# Designing a minibinder for a ParD antitoxin

The target is a ParD family antitoxin from Pseudomonadota, part of a type II toxin-antitoxin system. Its binding site spans a loop near the N-terminus and the two helices that follow.

Target sequence: MNVSLTPQLEEFVRRKVASGLYNNASEVVREGLRLMIEREAAAQRAPDAPGDAVQENKDRNEGRG

Starting 83-residue binder: PSPRTKRIIEEVERAIEKKAAKYGDPAAAEKLSSIARRTVERLGSEEAQIEALELFLVLLRMTGDLEDIIDIFEEAEELAAAA

The predicted pose of the binder on its target:
Amino acid sequence: MNVSLTPQLEEFVRRKVASGLYNNASEVVREGLRLMIEREAAAQRAPDAPGDAVQENKDRNEGRG
Amino acid sequence: PSPRTKRIIEEVERAIEKKAAKYGDPAAAEKLSSIARRTVERLGSEEAQIEALELFLVLLRMTGDLEDIIDIFEEAEELAAAA
């Protein structure tokens, strides 16, 4: 399946520039990259629930796949 | 990598080559490609890698100033390294 990058992202960038909040498309992309990278970094360092959900049942059904 | 990720990587590389050729600056193509790879490698999830690649692709397609493109690629790499 050959699928090109969706025009939805290009339209989003275009709308942001048209809003006047950003001077040009490059500034929209700069902000988008910054936010995305910061989000990813926070997910890596956040105190995620590191597997504190526990099933205390001892049973033999779990050996069946 | 997934077919979607592989396709977007190919599109980014093609857009980089096209932009560099338009400006007659093949060294910029090597620089941009290297930055994109290092930036993407620092992102821990495939979803984040795809998002970054899509943003790079949009930047390459919609921005006419090669120096702006390089500056933003470099900033993304710095952000990824600092995070």
């Amino acid at each position: 399946m050959n699928v090109s990058l969706t025009p939805q992202l290009e339209e989003f960038v275009r709308r942001k520039v048209a809003s006047g909040l950003y001077n040009n498309a490059s500034e929209v992309v700069r902000e988008g990259l910054r936010l995305m990278i910061e989000r990813e970094a926070a997910a890596q360092r956040a105190p995620d629930a590191p597997g504190d959900a526990v099933q205390e049942n001892k049973d033999r059904n779990e050996g069946r796949g | 990598p997934s077919p979607r990720t592989k396709r977007i990587i190919e599109e980014v590389e093609r857009a980089i080559e096209k932009k560099a050729a338009k400006y007659g600056d093949p060294a910029a193509a090597e620089k941009l490609s290297s930055i994109a790879r290092r930036t993407v490698e620092r992102l821990g999830s495939e979803e984040a890698q795809i998002e970054a690649l899509e943003l790079f692709l949009v930047l390459l397609r919609m921005t006419g100033d090669l120096e702006d493109i390089i500056d933003i690629f470099e900033e993304a790499e710095e952000l990824a390294a600092a995070a």

The site mixes nonpolar target residues, including L9, V29, L33 and I37, with charged ones, including E10, R30 and E40. Every structure and outcome here is computed by a predictive model, not measured. Each trial mutates the parent sequence, meaning the best binder so far, and is compared with it. Residues belong to the binder unless assigned to the target.

1. How do E to F at position 11, L to F at 59 and D to L at 71 affect the binder? It probably falls far below the parent, and no reliable complex emerges. L59 rests against target S26 and V29, where a ring may not fit, and leucine cannot reproduce D71's salt bridge to target R30.

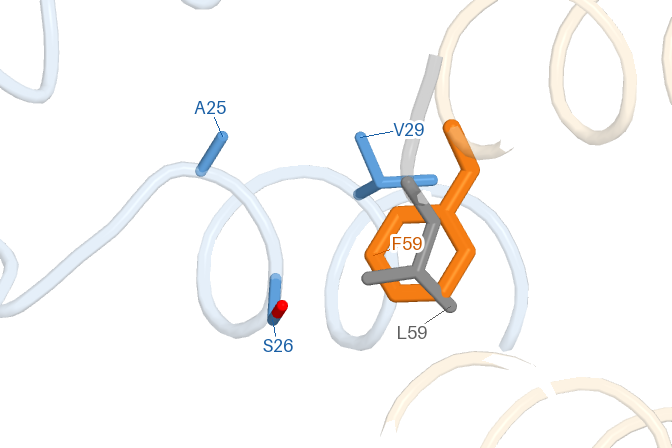
L to F at position 59, with the old side chain gray, the new one orange, and target A25, S26 and V29 blue. These views use one predicted model apiece and draw its polar contacts as dashes; the description keeps to bonds found in a majority of the models.

2. Would you expect G to S at position 44, L to F at 55 and D to P at 71 to help? No, they should greatly hinder engagement, and the binder's placement becomes uncertain. In the parent, G44's backbone hydrogen-bonds to target E40, and L55 covers target V29, G32 and L33. Proline removes D71's charge and may also distort helix 4.

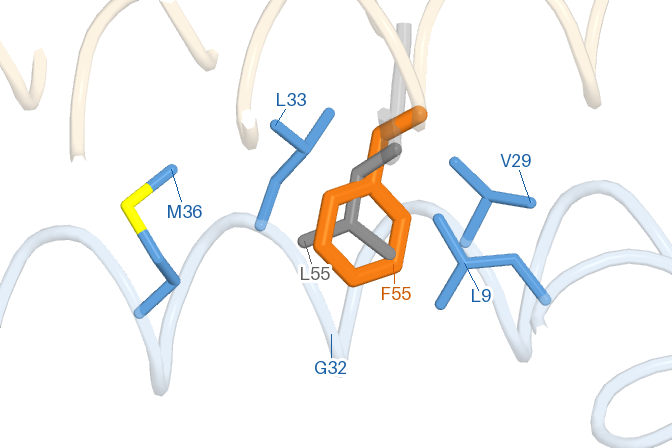
L to F at position 55, near target V29, G32 and L33.

3. What's the verdict on R to M at position 7, E to D at 11 and A to G at 80? Weaker binding is predicted. Position 7 loses target V3, and R61 loses its salt bridge to target E10. New contacts elsewhere, including a hydrogen bond from D68 to target S26, apparently do not compensate.

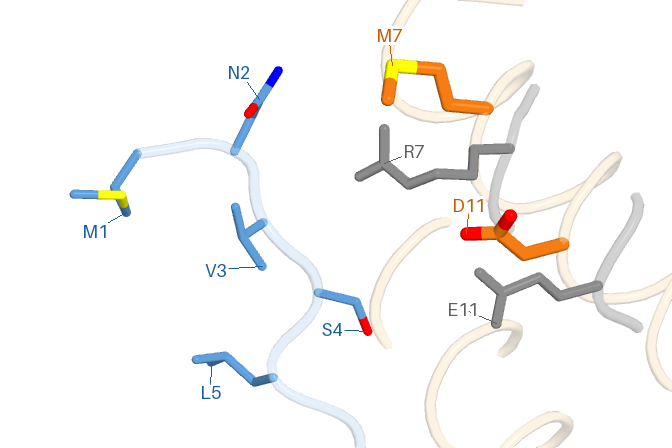
R to M at position 7 and E to D at 11, near target M1 through L5.

4. Do you agree that A to G at position 52, R to E at 61 and I to V at 72 make a better binder? No, predicted binding is about equal. V72 still meets target S26 and R30. E61 replaces the salt bridge to target E10 with like charges side by side, suggesting that bridge is dispensable here.

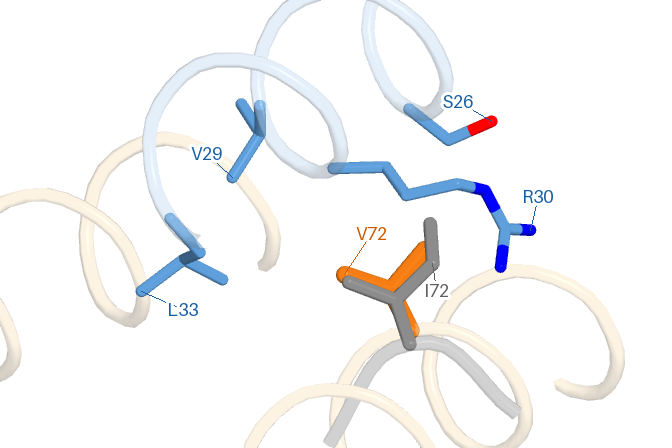
I to V at position 72, near target S26 and R30.

5. Is S to R at position 33 with A to L at 83 better, worse or a tie? Worse, by prediction. Position 33 stays off the interface, while L83 extends alanine's contact with target A41 to target I37 and E38. D68 gains polar contacts and T63 leaves target S26. These shifts do not clearly explain the decline.

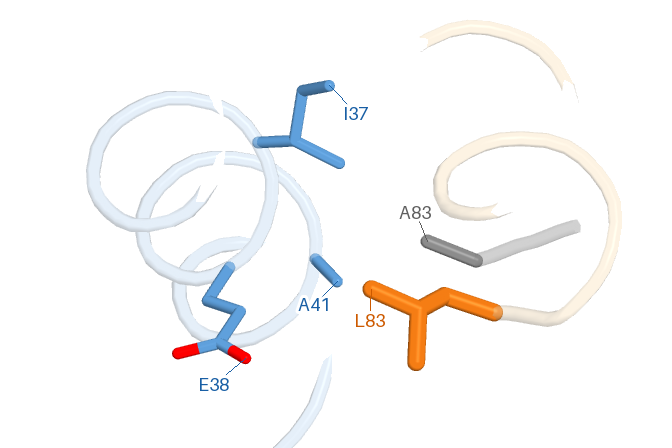
A to L at position 83, near target I37, E38 and A41.

6. How does the binder fare with A to K at position 76, L to F at 79 and A to I at 83? It probably does far worse, with no dependable bound structure. A76 sits close to target L33 and I37, a greasy patch that may reject lysine. Phenylalanine may also crowd L79's place against target R34 and I37.

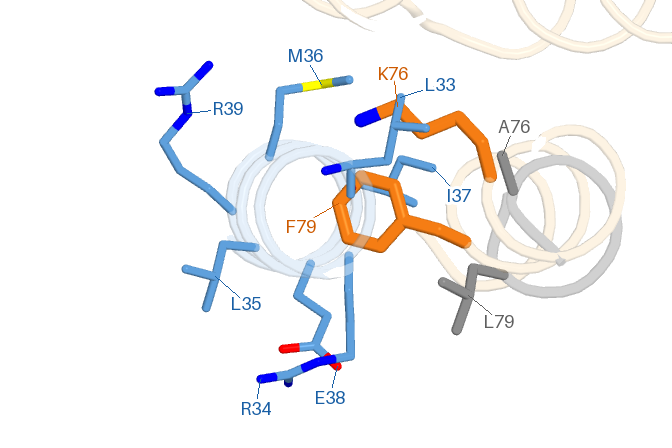
L to F at position 79 and A to K at 76, overlaid on the parent's pose near target L33, R34 and I37.

7. Should E to R at position 47, L to Y at 55 and I to V at 72 help engagement? Yes, they are predicted to, and this becomes the parent sequence. Y55 keeps leucine's contacts with target V29, G32 and L33 and also reaches target L9. That wider coverage is a plausible cause, since R47 has no lasting contact and V72 keeps its partners, but it is not tested alone.

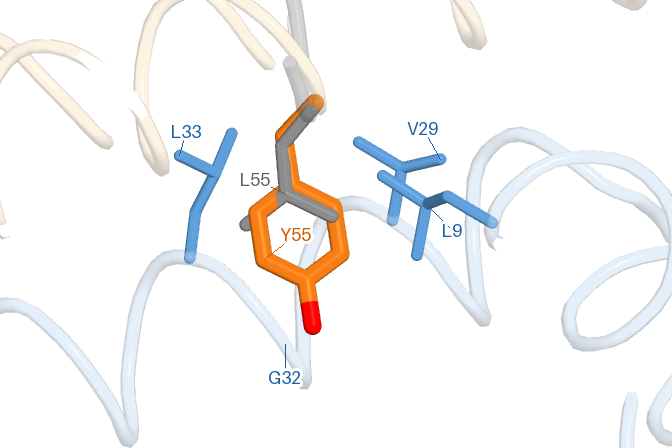
L to Y at position 55, near target L9, V29, G32 and L33.

8. What's the verdict on E to L at position 54 and V to L at 58? Unfavorable, with weaker binding expected. L54 cannot make glutamate's hydrogen bond to the backbone of target L5. Position 58 loses target V13 and Y55 loses target L9, perhaps because the larger L58 disturbs the fit.

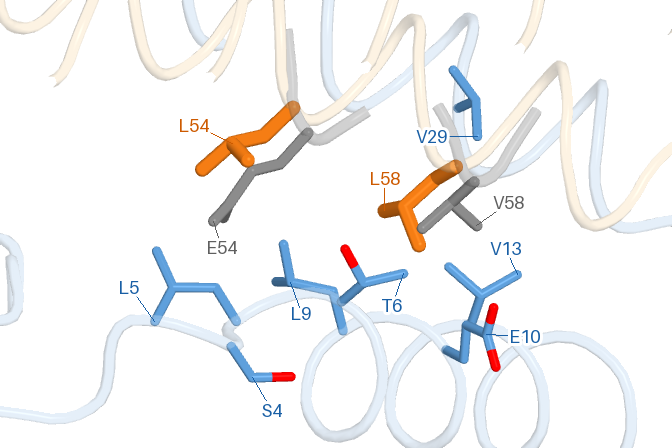
V to L at position 58 and E to L at 54, near target L5, L9 and V13.

9. Would you agree that L to K at position 59 and A to Y at 83 improve the binder? No, predicted binding is far worse, and no trustworthy arrangement is found. Lysine may bury a charge where L59 meets target S26 and V29. Tyrosine's effect beside target A41 cannot be separated out.

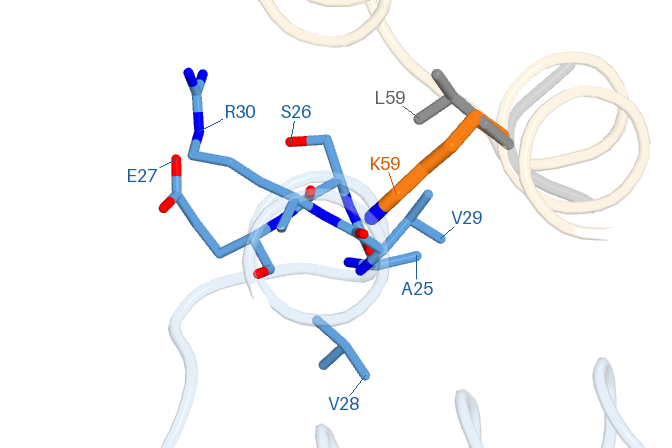
L to K at position 59, overlaid on the parent's pose near target S26 and V29.

10. Are Y to F at position 55, D to Q at 71 and A to W at 83 better, worse or a tie? The computed result is worse. F55 keeps tyrosine's partners, Q71 grazes target R30 where this parent's D71 has no stable contact, and W83 adds target E40. The contacts leave this loss unexplained.

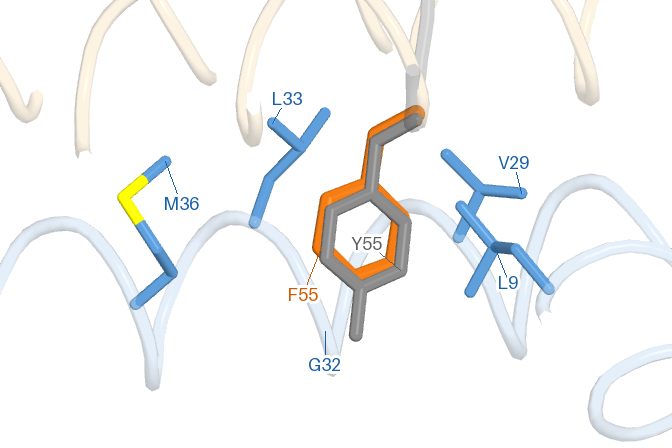
Y to F at position 55, near target L9, V29 and L33.

11. How do V to T at position 58, L to R at 79 and A to L at 83 affect the binder? It probably outperforms the parent, and all three mutations carry forward. T58, similar to valine in size, gives up target V13 but hydrogen-bonds to target T6. R79 still lies along target R34 and I37 despite the neighboring positive charge, and L83 spreads over target I37, E40 and A41. D71 also regains its bridge to target R30. Any of these may contribute.

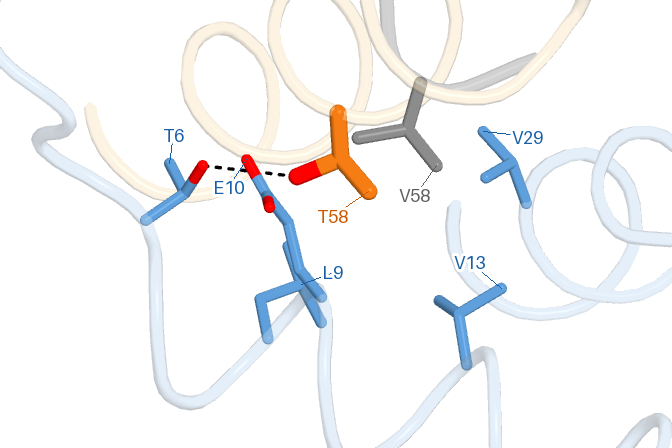
V to T at position 58, near target T6, L9 and E10.

12. Would you expect E to R at position 41, E to A at 67 and E to R at 78 to help? No, predicted engagement is essentially unchanged. None of these positions holds a target contact before or after, which may explain why their charges matter little.

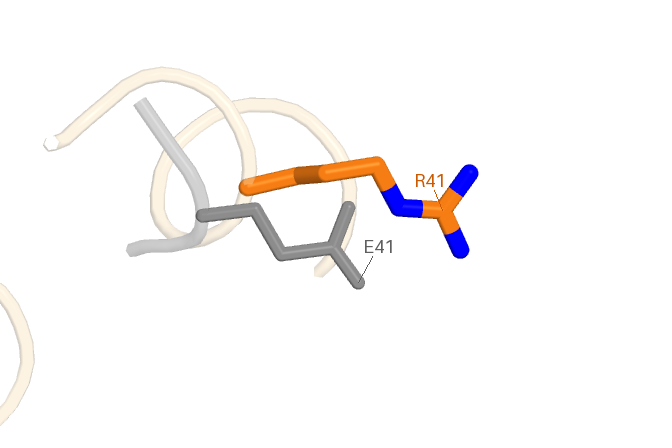
E to R at position 41, with no target residue close enough to draw.

13. What's the verdict on T to V at position 63, D to Y at 71 and L to T at 83? Much weaker binding is predicted, without a credible complex. T63 only brushes target A25 and S26. Likelier costs are removing D71's bridge to target R30 and shrinking the nonpolar surface offered to target I37 and A41.

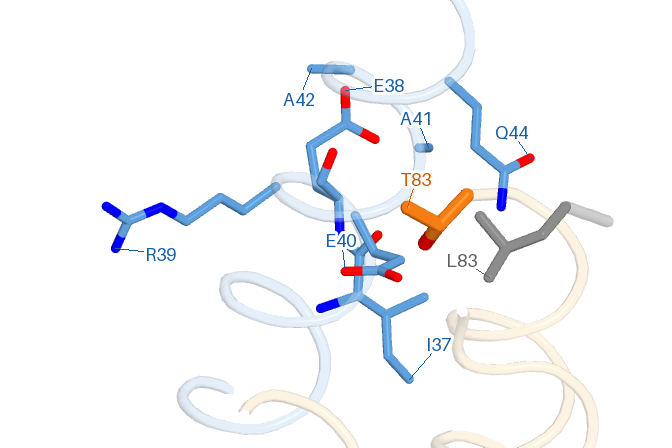
L to T at position 83, overlaid on the parent's pose near target I37, E40 and A41.

14. Do you agree that G to P at position 44, Y to L at 55 and L to S at 57 make a better binder? No, it is modelled as about equal, so the parent stays. P44 leans on target E40 as the backbone hydrogen bonds from positions 44 and 45 disappear, and S57 only skims target T6. L55 now reaches target L9, suggesting tyrosine is not essential in this background.

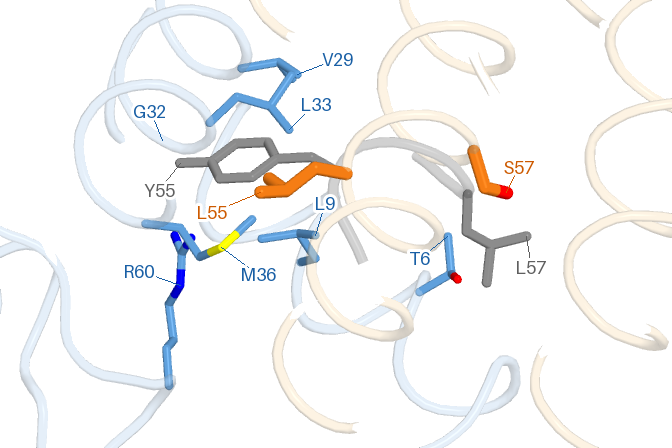
Y to L at position 55 and L to S at 57, near target T6, L9, V29 and L33.

15. Are L to K at position 43, E to A at 75 and L to V at 83 better, worse or a tie? Far worse, by prediction, with the bound position unresolved. Alanine cannot keep E75's salt bridge to target R30. Disturbing L43's contact with target M36 and E40, or shortening L83, may add to the cost.

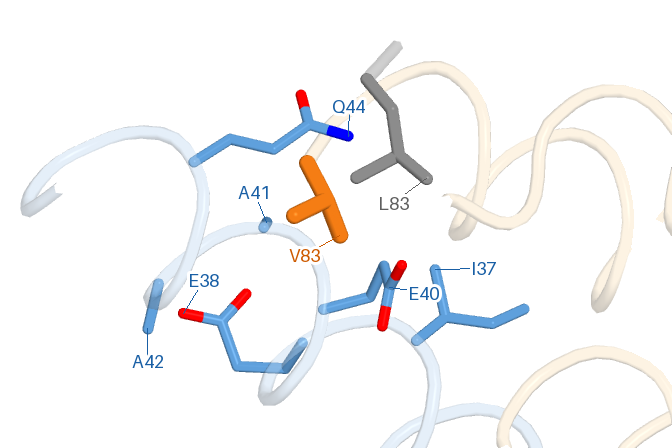
L to V at position 83, overlaid on the parent's pose near target I37, E40 and A41.

16. How does the binder fare with E to K at position 11, R to K at 61 and V to I at 72? It probably trails the parent by a wide margin. I72 adds target S26, but K11 leaves target L5, and K61 trades the bridge to target E10 for contact with target T6. Backbone hydrogen bonds to target E40 also vanish. Losing that bridge or those bonds is tolerated in trials 4 and 14, so K11 or the combination may be responsible.

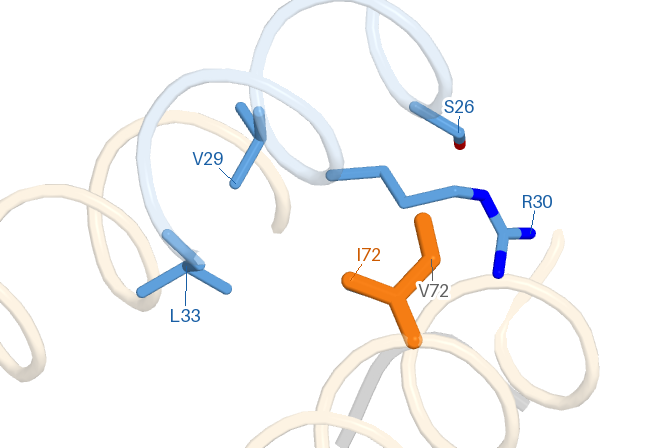
V to I at position 72, near target S26 and R30.

17. Should R to E at position 7 and L to F at 57 help engagement? Yes, they are expected to, and both are kept. Position 7 gives up only a glancing contact with target L5. F57 retains target T6 and adds target L5, so its broad ring may cover this loop better, though neither mutation is tested alone.

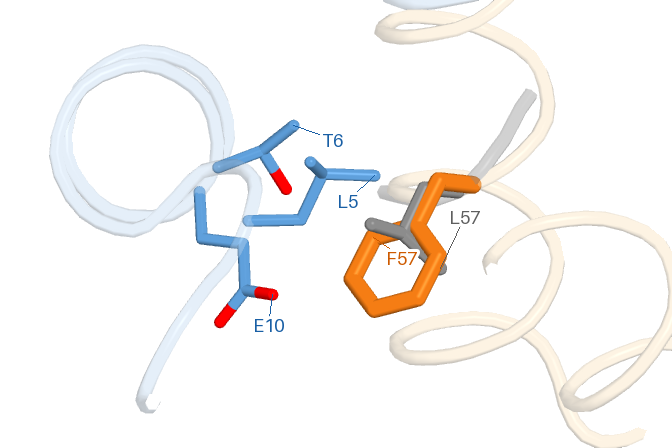
L to F at position 57, near target L5, T6 and E10.

The best design combines the mutations of trials 7, 11 and 17. It is predicted to be far better than the start, with a confidently modelled interface.

Final sequence: PSPRTKEIIEEVERAIEKKAAKYGDPAAAEKLSSIARRTVERLGSERAQIEALEYFFTLLRMTGDLEDIIDVFEEAEERAAAL

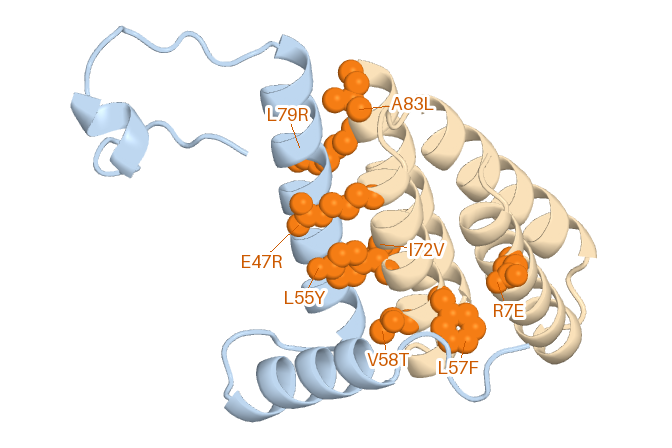
The final complex, with the target pale blue, the binder pale orange and side chains that differ from the start as orange spheres.

The predictions favor a nonpolar core on binder helix 3: tyrosine or leucine at 55, F56, L59 and M62, together covering target L9, V13, V29 and L33. Beside target L5 and T6, they favor a ring at 57, a small hydroxyl-bearing residue at 58 and glutamate at 54. Helix 4 does best with acids at 71 and 75 facing target R30, valine or isoleucine at 72, and a small residue at 76. Long side chains at 79 and 83 follow the target helix from R34 to A41, while the binder's loop at 44 and 45 meets target E40.

The predictions argue against a ring or charge at 59, lysine at 76, leucines at 54 and 58, and removing the acids at 71 or 75. Because every trial combines mutations, each single-position preference remains an inference.